# Reviewing minibinder mutations against Sm protein F

A tryptophan marks the strand of Sm protein F along which this 67-residue minibinder lies. Every complex described here is a computer model, and every binding outcome is a prediction drawn from those models rather than a measurement.

Target sequence: MSFQPVNPRPFLQARVGTELIIRLKWGQTEYKGKLESIDSYMNVLLRDTEEFIDGKNTGTLGLVLIRCNNILWMGSADSVEMTDLGLR

Starting binder: MKLIVIDDLTGETEIYPVKSRREAKRIRKEYDKKYDTQIFILIDDKGELLLIYFSPGAQNNFPWLNQ

The predicted pose of the binder on its target:
Amino acid sequence: MSFQPVNPRPFLQARVGTELIIRLKWGQTEYKGKLESIDSYMNVLLRDTEEFIDGKNTGTLGLVLIRCNNILWMGSADSVEMTDLGLR
Amino acid sequence: MKLIVIDDLTGETEIYPVKSRREAKRIRKEYDKKYDTQIFILIDDKGELLLIYFSPGAQNNFPWLNQ
């Protein structure tokens, strides 16, 4: 069976200018902000970013760079219920 | 909807047609029982991104992202 590897970058690049929610692998931290850009490693730059720790808004950070290796999941803000893809 | 499952180490890819986000979650949990190196991409019927999930072990080996 032949498969072509799927590059996830185009899916995310198509979301530039839209609002995402990003959950980190630790710290019980989520960011909600507009996707400003991504790089070839899928490091993510958000603008107008709000921080949530344990679901509580802890402030507005503005421009935030999120390293790809820290990301547990990310999704469109329209899919906010997707934050529980079986995660706590 | 479709759930795309990528092995972070090899780039090996499976695509699952799913009827719901709950069905996609079930598939991810089955993978989590055996592996921790997957990347899961959920897209809607229009091909737009709903969610990307990174298994815990997929943190430092993304050779297919650096191509």

The binder's fourth strand makes backbone hydrogen bonds with target Leu72 and Met74, while its Leu51 and Tyr53 rest on target Trp73. Binder Ile4, Ile6, Thr13, Ile41 and Ile43 cover a hydrophobic patch formed by target Val6, Pro8 and Phe11. Each variant is built from, and compared with, the incumbent, the best design so far.

## R22F

R22F, in the binder's helix, likely makes the binder neither tighter nor looser than the start. Arg22 has no lasting contact here, and phenylalanine only grazes target Asp84, so the ring seems to find little surface to bury. The starting design remains the incumbent.

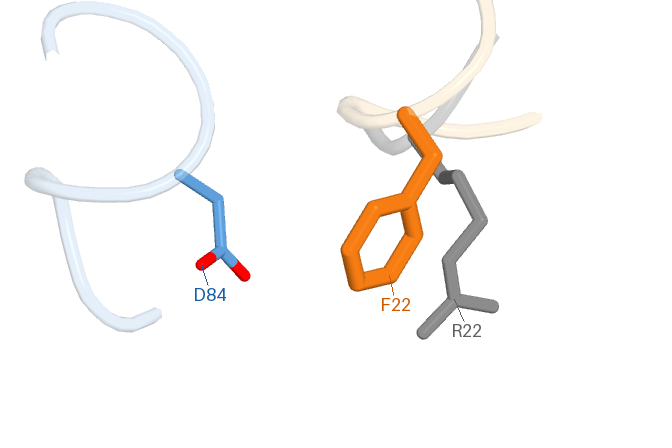
R22F near target Asp84, with the old side chain in gray, the new one in orange and the target in blue. Dashes in these pictures mark polar contacts in a single prediction; a bond that most other predictions lack is treated as absent in the text.

## K25W and L50Y

K25W in the helix and L50Y in the fourth strand together leave predicted binding about the same. Unlike the lysine it replaces, binder Trp25 engages the target's tail, touching Leu85 and Leu87 and hydrogen bonding to the Leu85 backbone. Binder Tyr50 turns glancing contacts into hydrogen bonds with the backbone of target Ser76 and Ser79. The contacts do not explain why these additions bring no gain, and neither mutation is kept.

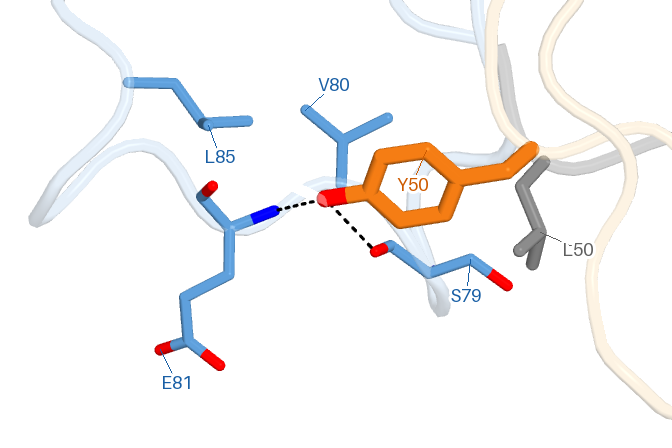
L50Y with target Ser79, Val80, Glu81 and Leu85.

## L51M

Taken on its own, L51M appears binding-neutral in the model. Methionine preserves this fourth-strand position's contact with target Trp73 and also reaches Met82 and Leu85. One hydrophobic side chain can evidently stand in for another against the indole ring, but the extra reach offers no advantage. Leu51 stays.

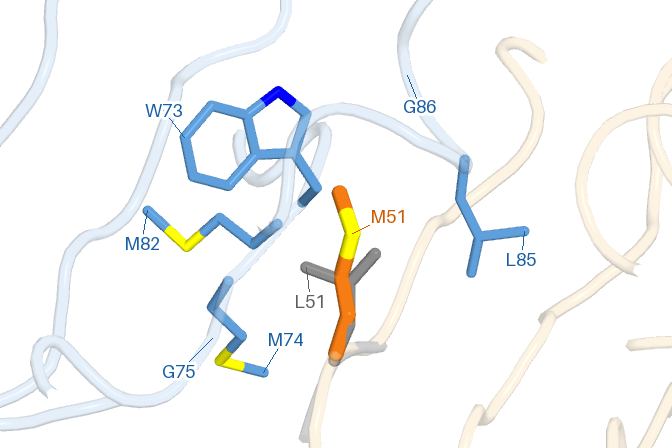
L51M with target Trp73, Met82 and Leu85.

## R21S and P56M

R21S and P56M are predicted to make a tighter binder than the incumbent. In the helix, Arg21 merely brushes target Glu81, whereas Ser21 sits against Thr83 and hydrogen bonds to the Asp84 backbone. In the loop after the fourth strand, Pro56 skims target Lys25, whereas Met56 lies against target Lys25 and Trp26 and makes a backbone hydrogen bond to that lysine.

A small serine may let the tail approach, and removing proline may free the loop to adjust. Their contributions cannot be separated, and both are carried forward.

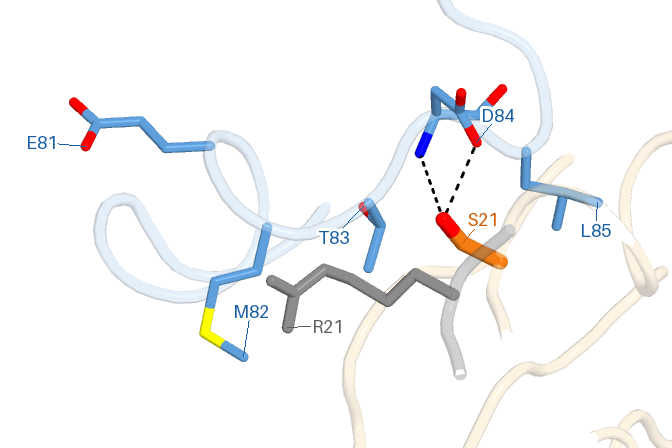
R21S with target residues Glu81 through Leu85.

## F62M

F62M, in the binder's C-terminal loop, makes no clear difference to computed binding. Phe62 contacts target Pro8, Tyr41 and Met42, and methionine loses only Tyr41. A flexible hydrophobic chain seems able to do most of the ring's work. The incumbent keeps Phe62.

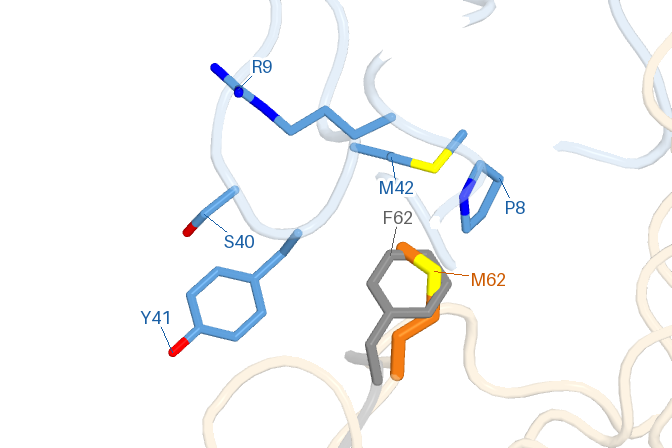
F62M with target Pro8, Tyr41 and Met42.

## Y53R

By itself, Y53R appears to favor binding in the model. Like tyrosine, arginine at this fourth-strand position lies against target Leu72 and Trp73, and binder Arg28 now gains contact with target Leu87. Arginine's long chain can preserve packing while its charged end interacts with an aromatic ring. That, or a better-seated target tail, could account for the gain. Arg53 joins the incumbent.

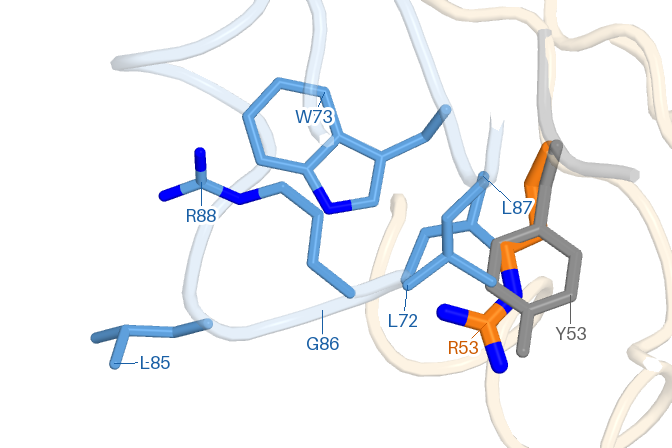
Y53R with target Leu72, Trp73 and Leu85 through Arg88.

## L51Q

L51Q is expected to make the binder looser than the incumbent. Leu51 now sits among target Trp73, Leu87 and Arg88, while glutamine touches Trp73 and Leu85. Binder Arg28 also loses target Leu87, and binder Leu50 loses Ser79. A polar amide probably fits this largely hydrophobic setting poorly and shifts the tail. Leu51 is retained.

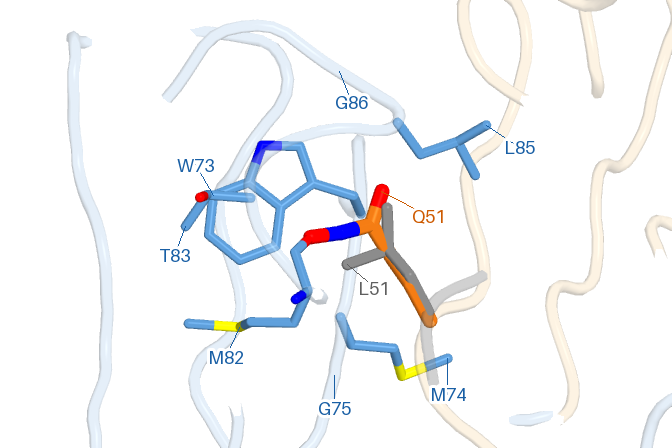
L51Q with target Trp73, Met82, Thr83 and Leu85.

## E48K

E48K, in the loop before the fourth strand, leaves predicted binding essentially unchanged. Glu48 forms a salt bridge with target Arg15, whereas lysine rests against that arginine with a like charge. Tolerance of a full charge reversal suggests that the bridge contributes little, perhaps because water screens it. Glu48 stays.

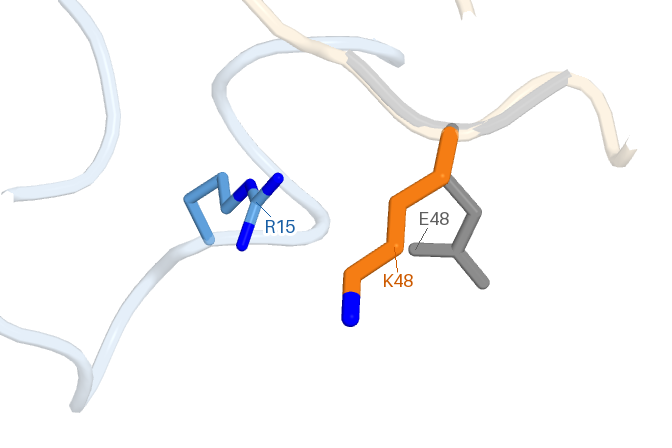
E48K beside target Arg15.

## R22M and S55T

Taken together, R22M and S55T appear to disfavor modeled binding. Neither arginine nor methionine at helix position 22 holds a steady contact, and both serine and threonine at loop position 55 only graze target Lys25. Elsewhere, binder Arg28 loses target Leu87 and binder Phe62 loses Tyr41. The effect may be indirect and cannot be assigned to either mutation. Both are dropped.

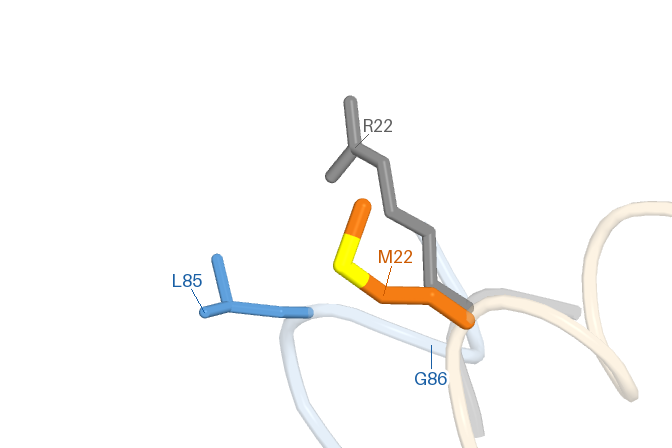
R22M with target Leu85 and Gly86.

## I52M

I52M is predicted to give a tighter binder. Ile52, in the fourth strand, touches target Met74 and pairs with its backbone. Methionine keeps both interactions and extends to target Pro8 and Met42, while binder Phe54 also picks up target Met42. The longer, unbranched chain plausibly fills hydrophobic space beyond isoleucine's reach. Met52 is carried forward.

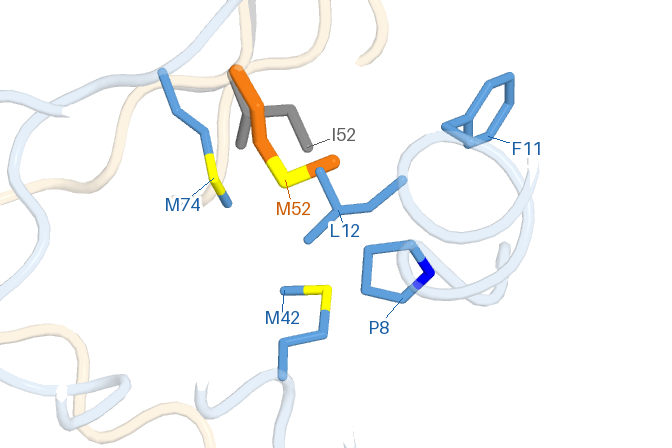
I52M with target Pro8, Phe11, Leu12, Met42 and Met74.

## R22F and L51Q

R22F with L51Q makes predicted binding weaker. In this incumbent, binder Arg22 forms a salt bridge with target Asp84, which phenylalanine cannot replace. Gln51 keeps target Trp73 and Leu87 but trades Thr83 and Arg88 for Met82 and Leu85, and binder Ser21 loses its hold on the tail. Since L51Q is unfavorable alone in an earlier background, it may suffice to explain the result. Neither mutation is kept.

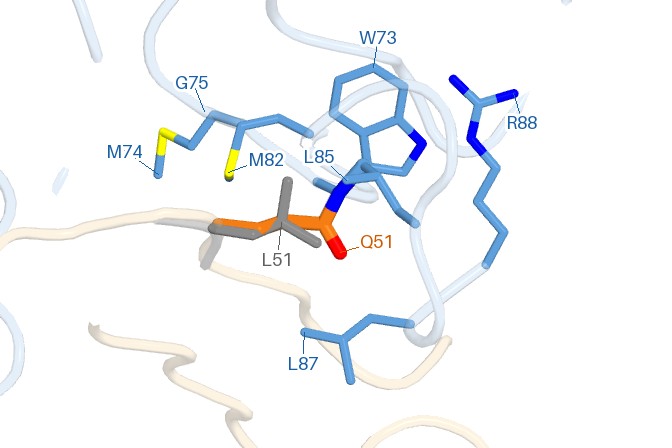
L51Q with target Trp73, Met82, Leu85, Leu87 and Arg88.

## T13L

On its own, T13L appears to work against binding in the model. Thr13, in the second strand, both touches target Val6 and hydrogen bonds to its backbone. Leucine keeps the packing and adds target Phe3, but has no hydroxyl for the bond. Binder Trp64 also leaves target Pro8 and bonds to the Val6 backbone. The added hydrophobic surface seemingly fails to repay the losses, and Thr13 stays.

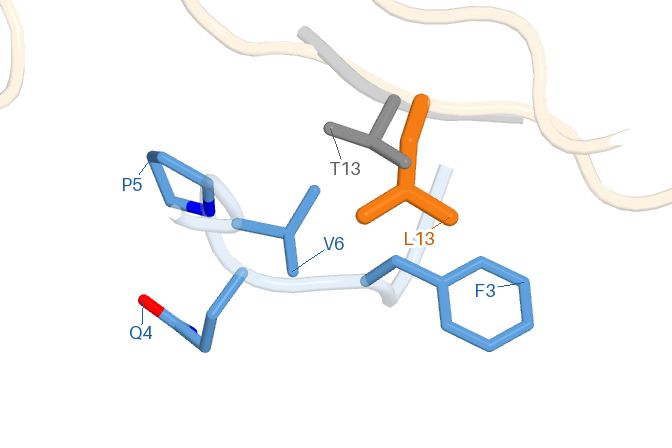
T13L with target Phe3, Gln4, Pro5 and Val6.

## T13I and L42D

T13I and L42D are expected to make a far looser binder. Ile13 still touches target Val6 but gives up the hydrogen bond. In the third strand, Leu42 rests on target Leu87, while aspartate has no stable partner. Binder Ser21 and Arg22 lose their bonds to target Asp84, and binder Ile4 loses Phe11.

A charge in a hydrophobic position could disturb both the target's tail and the binder's fold, although this variant does not isolate it from the lost hydroxyl. Both mutations are discarded.

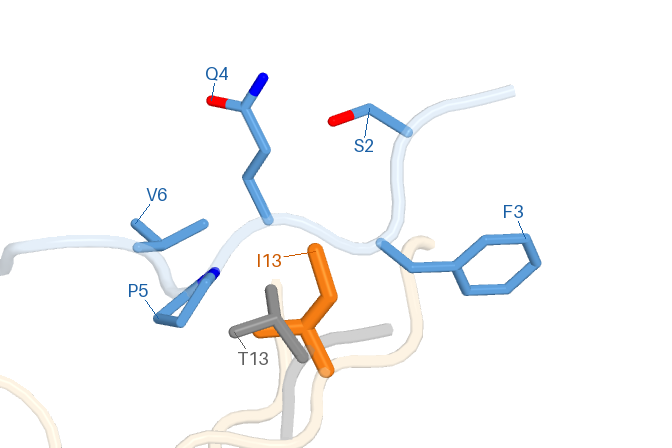
T13I with target residues Ser2 through Val6.

## L51Q with Met52 in place

L51Q, applied alone to the incumbent carrying Met52, weakens computed binding. Leucine contacts target Trp73, Thr83, Leu87 and Arg88, whereas glutamine contacts Trp73 and Leu85. The salt bridge from binder Arg22 to target Asp84 disappears, and new binder contacts with target Leu85 and Gly86 apparently do not compensate. This supports a preference for a nonpolar side chain, and Leu51 remains.

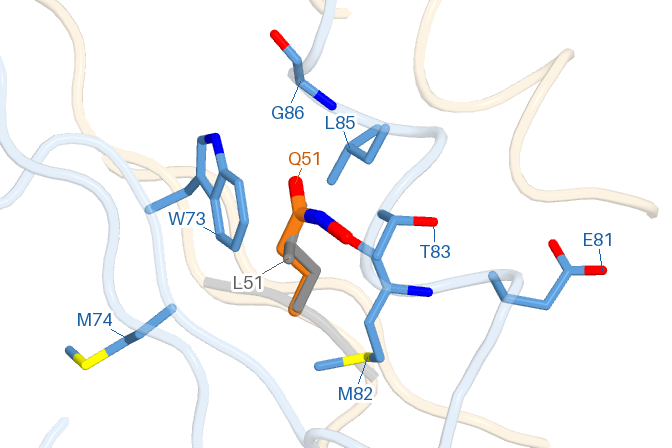
L51Q with target Trp73, Thr83, Leu85 and Gly86.

## P63K

In isolation, P63K appears neutral for predicted binding. Neither proline nor lysine at this loop position steadily engages the target, which probably explains the tolerance. Binder Trp64 loses target Pro8 and binder Lys25 loses its packing against Asp84, without evident cost. Pro63 is retained.

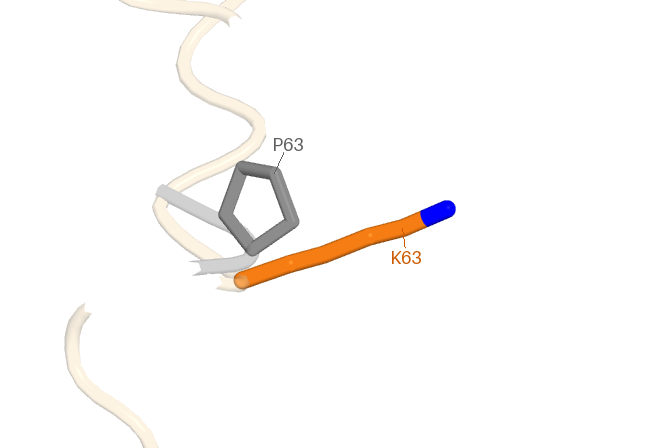
P63K, with no target residue near enough to be drawn.

## I41K

I41K is predicted to make the binder far looser than the incumbent. Ile41, in the third strand, covers target Pro8 and Phe11. With lysine there, the model finds no reliable arrangement of the complex, so no new contacts can be described. The likely problem is the cost of burying a charge against these nonpolar rings. Ile41 stays.

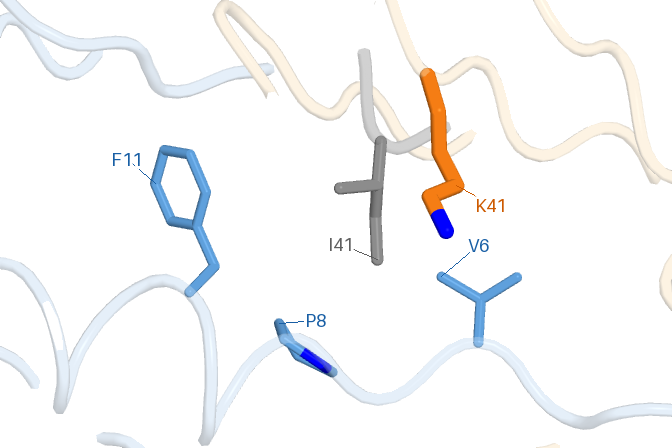
I41K with target Val6, Pro8 and Phe11.

## L42M

L42M makes modeled binding no different. The new binder methionine gives up leucine's contact with target Leu87 and only skims Glu81 and Leu85. That contact therefore seems dispensable, at least while this third-strand position remains hydrophobic. The incumbent keeps Leu42.

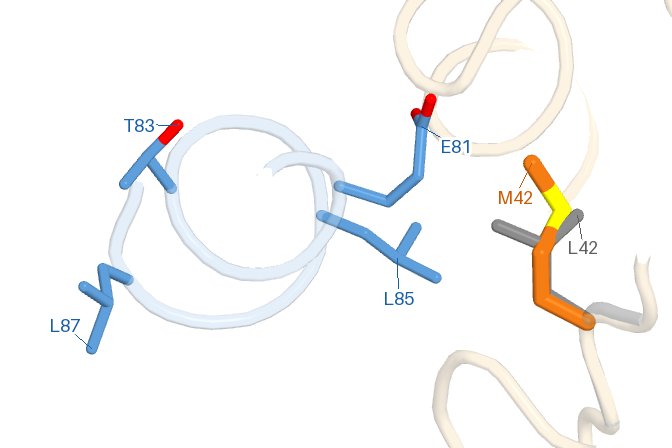
L42M with target Glu81, Thr83, Leu85 and Leu87.

## A24M

Taken alone, A24M appears to disfavor binding in the model. Ala24, in the helix, sits against target Leu87, whereas methionine only brushes Thr83. Binder Ser21, Arg22 and Lys25 all lose interactions with target Asp84. The larger side chain probably crowds the tail away from the helix, and the mutation is not kept.

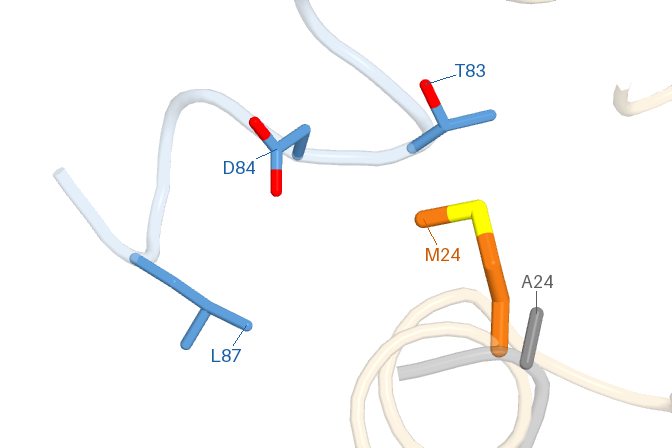
A24M with target Thr83, Asp84 and Leu87.

## The design with R21S, I52M, Y53R and P56M

The best design overall carries R21S, I52M, Y53R and P56M. It is predicted to bind far better than the start, and its interface is modeled with confidence.

Final binder: MKLIVIDDLTGETEIYPVKSSREAKRIRKEYDKKYDTQIFILIDDKGELLLMRFSMGAQNNFPWLNQ

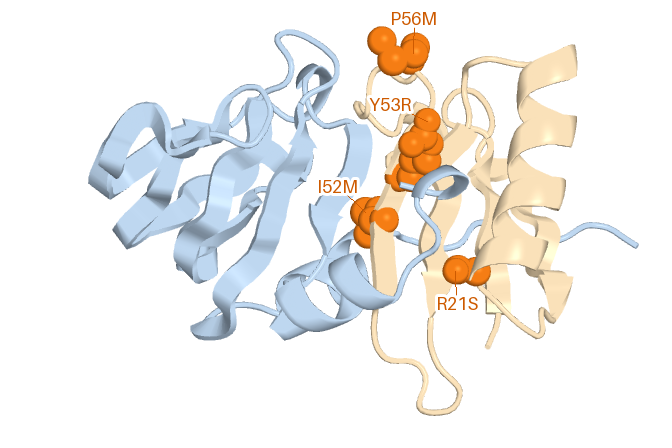
The whole final complex, with the target in pale blue, the binder in pale orange and the side chains that differ from the start as orange spheres.

## What Sm protein F wants from a binder

The predictions favor a binder strand that pairs with the backbone of target Leu72 and Met74. Along it, position 51 suits leucine or methionine against target Trp73, and position 52 suits a methionine long enough to reach target Pro8 and Met42, with Phe54 packing nearby. Arginine is preferred to tyrosine at 53, where it lies on target Trp73 and, in the final complex, hydrogen bonds to the backbone of Leu87 and Arg88.

On the target's Val6, Pro8 and Phe11 patch, the models favor hydrophobic cover, notably from binder Ile41, together with a threonine at 13 that can bond to the backbone. Along the target's tail, they favor a small residue at binder position 24, beside the Ser21, Arg22 and Lys25 that engage target Asp84. Binder Ser21 and Met56, the latter against target Lys25, are supported only as a pair.

The predictions argue most strongly against lysine at binder position 41 and against T13I combined with L42D. They also discourage glutamine at 51, leucine at 13, methionine at 24, and R22M combined with S55T. Binder loop positions 48, 62 and 63 tolerate the substitutions tried, and extra contacts alone do not guarantee tighter predicted binding.